Q: One strand of this target carries three tyrosines in a row. How does the antibody meet the middle one? The target is DNA-directed RNA polymerase subunit Rpo5 from the DPANN group: MEVLIKLLEHDLIPKHEILTPEGAEAVLKKYGVTRELMPQIKEKDPAIEEMKAKPGDIIKITRNNPVTGKSYYYRVVIEG

The starting Fv, numbered sequentially along each chain, is: VH: QITLKESGPTLVKPTQTLTLTCTFSGFSLDTSQIGVSWIRQPPGKALEWLASIYNYDTKDYNPSLKSRLTVTKDTSKNQVVLTMTNMDPVDTATYYCARSDYMSFDYWGQGTLVTVSS VL: DIQMTQSPSSLSTSVGDRVTITCRASQDIDKLLAWYQQKPGKAPKLLIYDASPLQSGVASRFSGSGSGTDFTFTISSLQPEDVATYFCQQAFLIPDTFGQGTKLEIK

Folding the sequences together gives this model.
Amino acid sequence: MEVLIKLLEHDLIPKHEILTPEGAEAVLKKYGVTRELMPQIKEKDPAIEEMKAKPGDIIKITRNNPVTGKSYYYRVVIEG
Amino acid sequence: QITLKESGPTLVKPTQTLTLTCTFSGFSLDTSQIGVSWIRQPPGKALEWLASIYNYDTKDYNPSLKSRLTVTKDTSKNQVVLTMTNMDPVDTATYYCARSDYMSFDYWGQGTLVTVSS
Amino acid sequence: DIQMTQSPSSLSTSVGDRVTITCRASQDIDKLLAWYQQKPGKAPKLLIYDASPLQSGVASRFSGSGSGTDFTFTISSLQPEDVATYFCQQAFLIPDTFGQGTKLEIK
Repeated sequence: MEVLIKLLEHDLIPKHEILTPEGAEAVLKKYGVTRELMPQIKEKDPAIEEMKAKPGDIIKITRNNPVTGKSYYYRVVIEG
Repeated sequence: QITLKESGPTLVKPTQTLTLTCTFSGFSLDTSQIGVSWIRQPPGKALEWLASIYNYDTKDYNPSLKSRLTVTKDTSKNQVVLTMTNMDPVDTATYYCARSDYMSFDYWGQGTLVTVSS
Repeated sequence: DIQMTQSPSSLSTSVGDRVTITCRASQDIDKLLAWYQQKPGKAPKLLIYDASPLQSGVASRFSGSGSGTDFTFTISSLQPEDVATYFCQQAFLIPDTFGQGTKLEIK
């Protein structure tokens, strides 16, 4: 029970990954948006800090629910 | 027992600045990917998201309102403050603060009705 | 801005009936859709996040499905306490946006 609860809590923490420049442009083109319209994340945020993301990078965030599968969303890295 | 509560004036004159405080308990803004968001609801109308603030002071604003909004936090007091300038009668609404996990709002305050009238 | 269009705008049905409400996004939002219940004079209550998972403490008669642009919210057997307005919400792009709501009543 306690181990299952801890695993469920861990599965609720989303995975963050830096898109390649080509991947970032594909996302911007697919949705017809500029970086200014994207939600933001600071470069020193603990979720991405060790990845050494730079301002302007686009972070793909994956939430993996064991019942419903994966969902994706994006944030743009800003200074700070 | 996660709770949030809005406080501030309930009557504001046009052109004045509205300042609302959200006082919360049962969670922290310092230790997780959790934030506090401000959402308003004009009488009989849809909800409208205003702003969010997360750990490490990351902020998102509704682009249509961003020149009028400022959101700040005081982590030591478990408070988030919304400031909205140049109030107009169309800004009359119930204002809520809610806990946000980037994608949804899982706990809400009771809301406070702010009326903008001369 | 991503527009969220709900259907129907209002619904009147009987206790025990199955209720279906739809939400359509103006563009692909993957599964980033939540459903809320709001009773008069009260704050919204989160029922469903990420299109399908139930929020903790939410009754199993509530369910959600969909991805992309078309989403469905279902109450399998309507109870008297389910009289409320129901809203969808997307968080894929800023600004976060909400549907106009569906008012659910009992005949």

A: That tyrosine, target Y73, lies against VH Y102, VH M103 and VL L32. All structures and binding changes here are computed from predicted interfaces, not measured. Each mutant is compared with the working design, the best so far.

Q: What do VH K59->Q in CDR-H2 and VL L32->I in CDR-L1 do?

A: Predicted affinity holds level, and neither is kept. VH Q59 grazes target Q40 as lysine does, and VL I32 still rests against target Y73, so the exchange of aliphatic side chains seems tolerated.

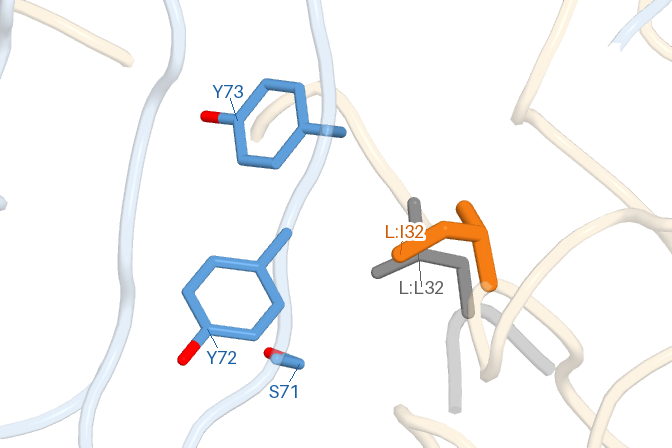
VL L32->I beside target S71, Y72 and Y73, with the old side chain gray, the new orange and the target blue. In every panel, a dashed line is a polar contact in that particular model; a bond that most other predictions lack is treated as absent in the text.

Q: And VL F92->W with VL I94->Y, in CDR-L3?

A: Predicted affinity falls. VL F92 lies against target Y31 and Y74, and VL I94 against target M38 and P39. Larger rings may crowd these patches, but the mutant cannot be placed reliably.

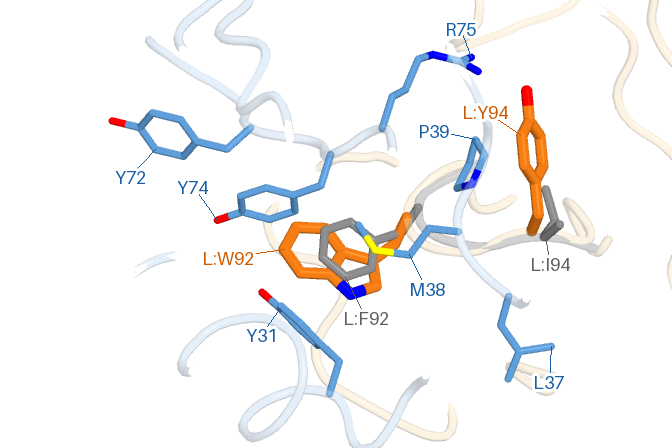
VL F92->W and I94->Y overlaid on the working design's pose, near target Y31, M38, P39 and Y74.

Q: What about VH Y102->F and VH M103->Q, in CDR-H3?

A: Predicted affinity hardly moves, so neither carries forward. VH F102 keeps the contacts with target Y73 and R75, suggesting the hydroxyl is dispensable. VH Q103 still touches target Y73 and replaces methionine's packing against target R63 with a hydrogen bond.

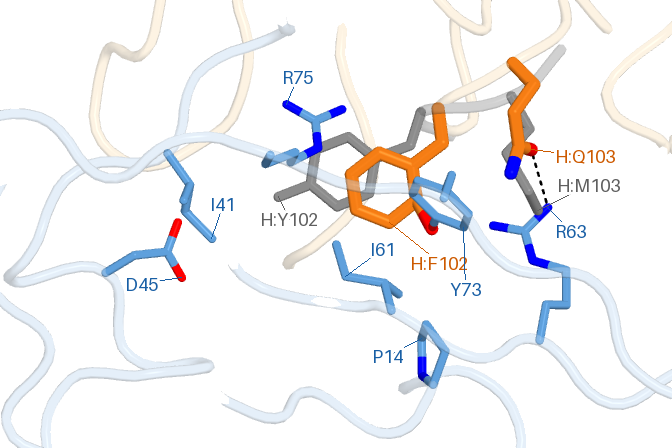
VH Y102->F and M103->Q with target R63, Y73 and R75.

Q: And VH Y102->L alone?

A: This lowers predicted affinity. The new contacts are uncertain, but a flat ring probably covers target Y73 and R75 better than branched leucine can.

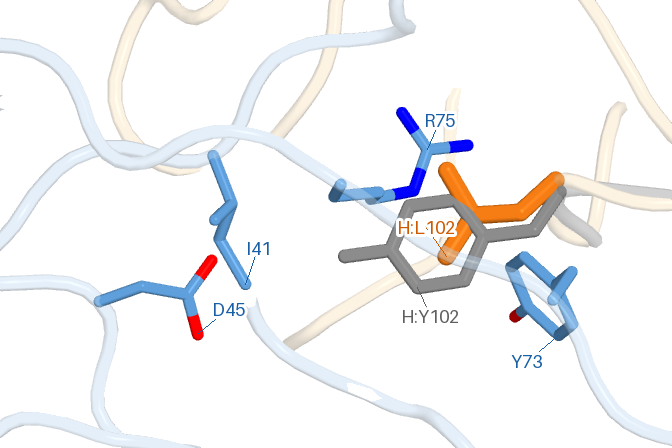
VH Y102->L overlaid on the working design's pose, beside target Y73 and R75.

Q: How does VH K59->H fare?

A: Predicted affinity is about unchanged, and lysine stays. It only brushes target Q40, which may explain the indifference, though histidine's placement is unresolved.

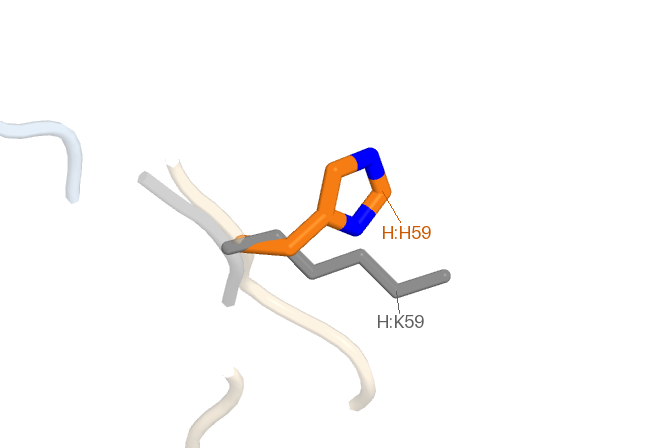
VH K59->H, with no target residue near enough to draw.

Q: Suppose VH N55->W, in CDR-H2, accompanies VH Y102->F?

A: Then predicted affinity falls, and no dependable structure emerges. VH N55 just reaches target D45 and P46. Since VH F102 is tolerated in another pairing, tryptophan's bulk is the likelier cause, though it is not isolated.

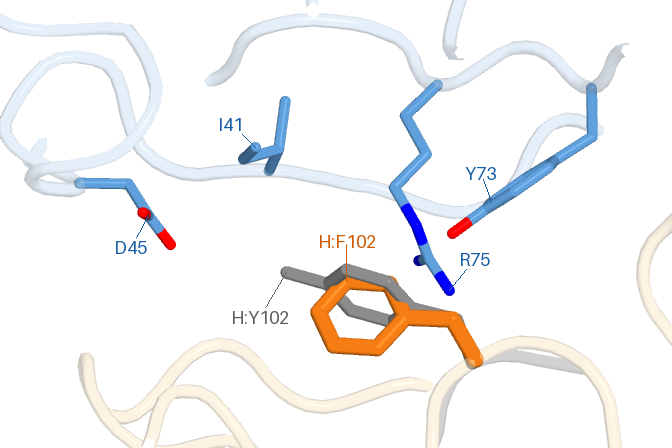
VH Y102->F overlaid on the working design's pose, near target D45, Y73 and R75.

Q: What of VL D28->I in CDR-L1 with VL P53->Q in CDR-L2?

A: The pair lowers predicted affinity. VL D28 leans on target Y31, and VL P53 on target loop residues N65 and T68. Either fit could be disturbed, and the mutant's geometry is too uncertain to say which.

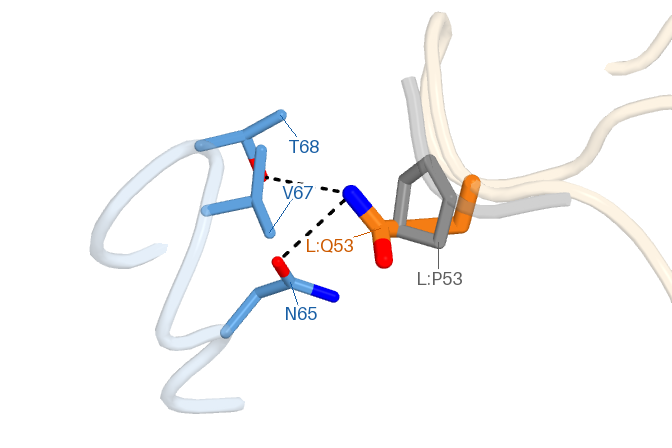
VL P53->Q near target N65, V67 and T68.

Q: And VL F92->W by itself?

A: Predicted affinity falls. Tryptophan's position is unclear, but the space by target Y31 and Y74 seems to suit phenylalanine's smaller ring.

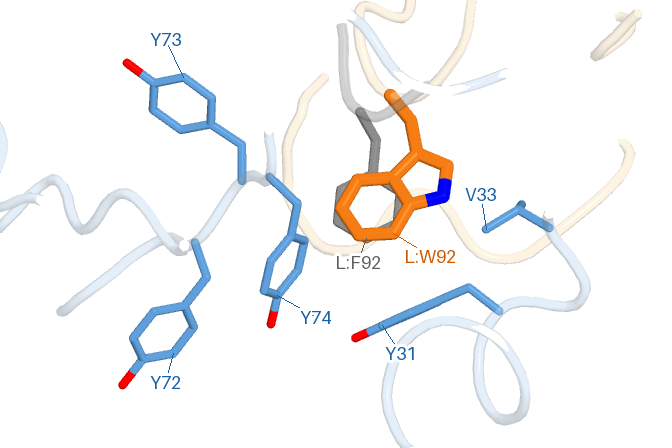
VL F92->W among target Y31, V33 and Y74.

Q: What about VL F92->M with VL I94->Y?

A: Again predicted affinity falls, without a trustworthy pose. Methionine gives up the ring beside target Y31 and Y74, while tyrosine adds bulk near target M38 and P39. Either could be responsible.

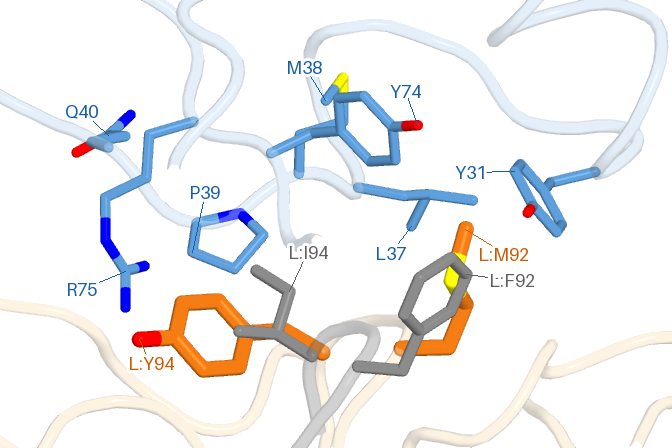
VL F92->M and I94->Y with target Y31, M38, P39 and Y74.

Q: And VL D30->L, in CDR-L1, with VL I94->Y?

A: There is a fall in predicted affinity. VL D30 hydrogen-bonds to the backbone of target Y72, which leucine's side chain cannot do. The new arrangement is unresolved, and that loss cannot be separated from tyrosine's effect.

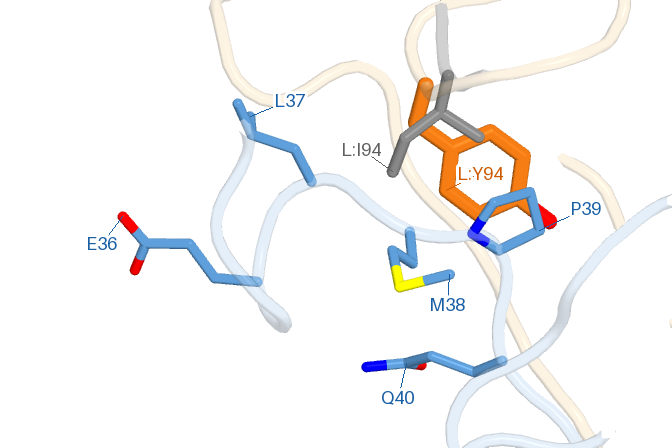
VL I94->Y beside target L37, M38 and P39.

Q: What does VL I94->F do alone?

A: It lowers predicted affinity. Its contacts are unknown, but every mutant with a ring here fares worse, suggesting that target M38 and P39 favor a compact aliphatic partner.

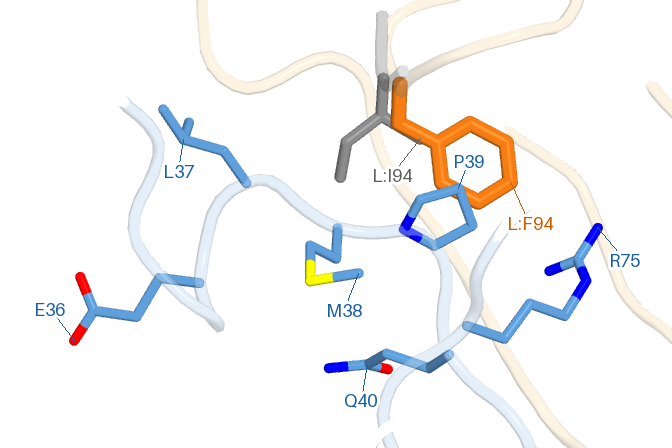
VL I94->F overlaid on the working design's pose, by target L37, M38 and P39.

Q: How about VH Q33->E in CDR-H1 with VL P53->N?

A: Predicted affinity rises, and both enter the working design. VH E33 keeps glutamine's hydrogen bond to target H16, adds one to target Y73 and touches target P14. VL N53 hydrogen-bonds to target T68, as proline's side chain cannot, although its contact with target N65 lapses and VL S52 leaves target T68. The added polar bonds may explain the gain, but neither substitution is isolated.

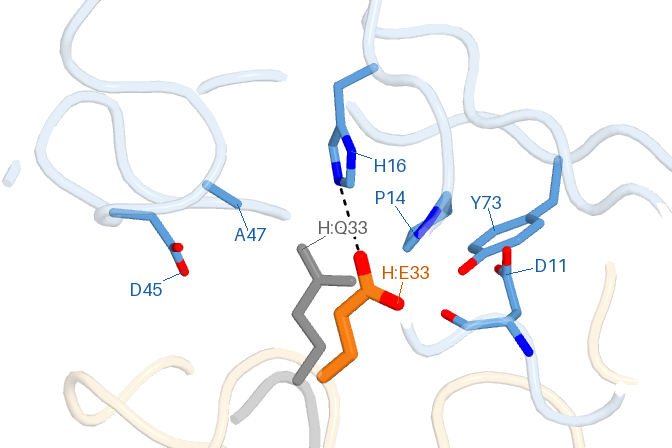
VH Q33->E with target P14, H16 and Y73.

Q: On that background, what does VH M103->Q do?

A: Predicted affinity stays about level, so methionine remains. Both side chains lie against target R63 and Y73. Backbone hydrogen bonds appear from VH D57 to target K42 and from VH D101 to target R63, while VL K31 loses its bond to target T68. These shifts may offset each other.

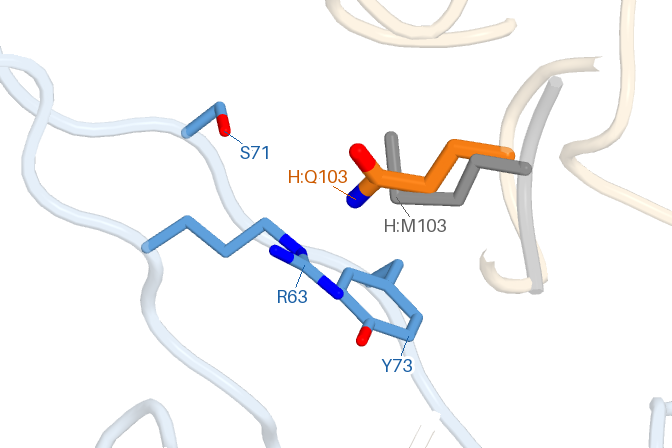
VH M103->Q near target R63, S71 and Y73.

Q: And VL D28->G?

A: Predicted affinity falls. Aspartate rests against target Y31, on a helix, whereas glycine scarcely reaches it. Lost packing and a looser CDR-L1 are plausible costs.

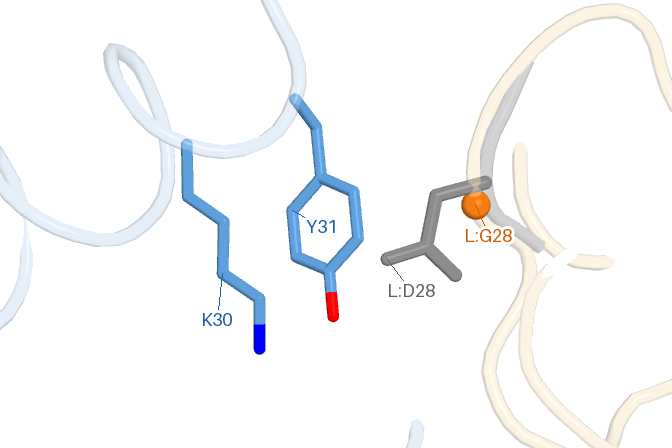
VL D28->G beside target K30 and Y31.

Q: What happens with VH E33->H?

A: Predicted affinity rises, and histidine is kept. It gives up glutamate's contacts with target P14, H16 and Y73 and only skims target R75, while VH Y102 gains contact with target I61. That ring may settle better, but histidine's own contacts do not explain the rise.

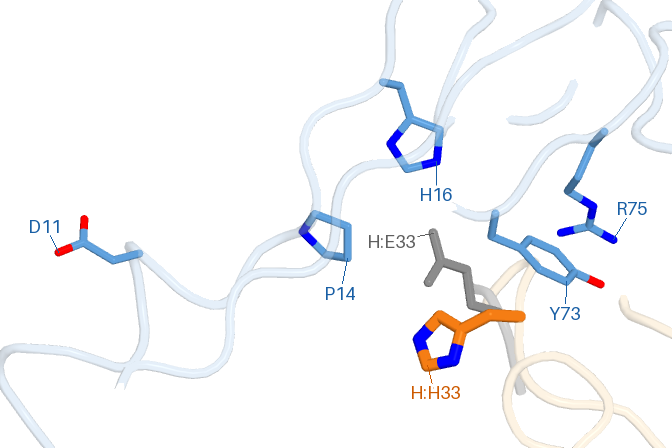
VH E33->H with target P14, H16, Y73 and R75.

Q: And VL D50->W, in CDR-L2?

A: Predicted affinity falls sharply. VL D50 forms a salt bridge with target R63 and a hydrogen bond with target S71. The mutant has no reliable structure, but a large neutral ring probably suits this polar spot poorly.

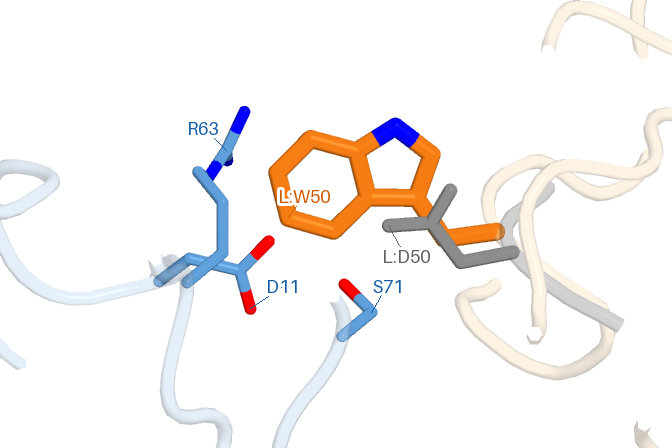
VL D50->W near target D11, R63 and S71.

Q: What about VH N55->S with VH M103->Q?

A: The rise in predicted affinity is large, and both are kept. Neither residue at VH 55 touches the target steadily. VH 103 retains contact with target P39 but leaves target Y73, and VH D57 gains a salt bridge to target K42. Since VH M103->Q alone changes little on an earlier background, the smaller serine may help CDR-H2 settle, or the two may cooperate. The contacts alone do not account for so large a gain.

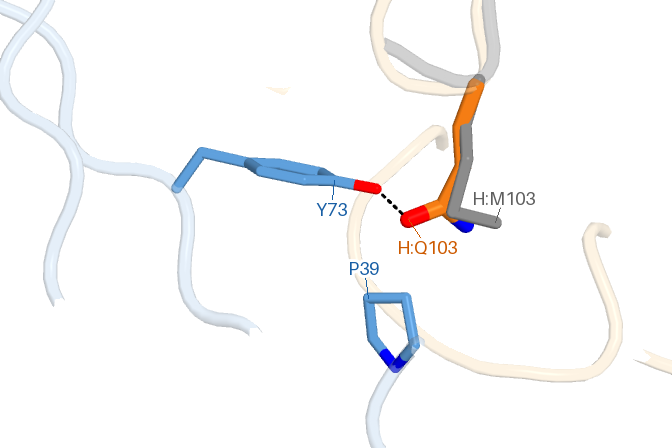
VH M103->Q with target P39 and Y73.

Q: Which design is best overall?

A: That mutant, whose predicted affinity is far above the start's. It carries VH Q33->H, VH N55->S, VH M103->Q and VL P53->N: VH: QITLKESGPTLVKPTQTLTLTCTFSGFSLDTSHIGVSWIRQPPGKALEWLASIYSYDTKDYNPSLKSRLTVTKDTSKNQVVLTMTNMDPVDTATYYCARSDYQSFDYWGQGTLVTVSS VL: DIQMTQSPSSLSTSVGDRVTITCRASQDIDKLLAWYQQKPGKAPKLLIYDASNLQSGVASRFSGSGSGTDFTFTISSLQPEDVATYFCQQAFLIPDTFGQGTKLEIK

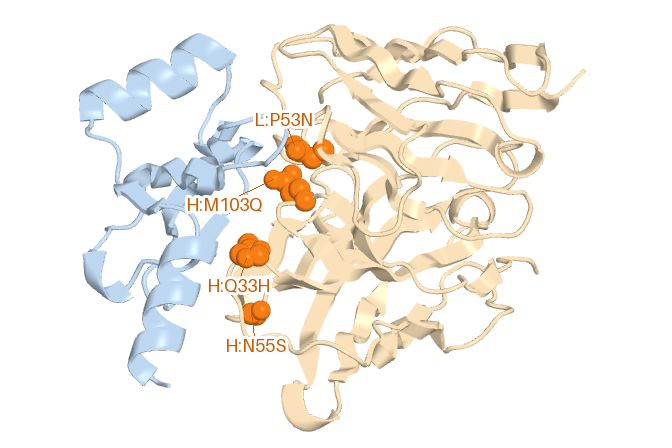
The final complex, with the target pale blue, the binder pale orange and side chains differing from the start as orange spheres.

Q: What does this target want from a binder?

A: The predictions favor closely fitted hydrophobic contacts: an aromatic ring at VH 102 against target I61, R63 and Y73, phenylalanine at VL 92 against target Y31 and Y74, and aliphatic side chains at VL 32 for target Y73 and VL 94 for target M38 and P39.

Around these, they favor aspartate at VL 50 by target R63 and S71, and at VL 28 against target Y31. The confidently modelled final interface also pairs VH D57 with target K42 and VL N53 with target T68. Histidine is preferred at VH 33, and VH S55 with VH Q103 as a pair, while VH 59 seems tolerant.

They disfavor larger rings at VL 92, any of the rings tried at VL 94, and tryptophan at VL 50 and probably VH 55, as well as removing the ring from VH 102 or the side chain from VL 28.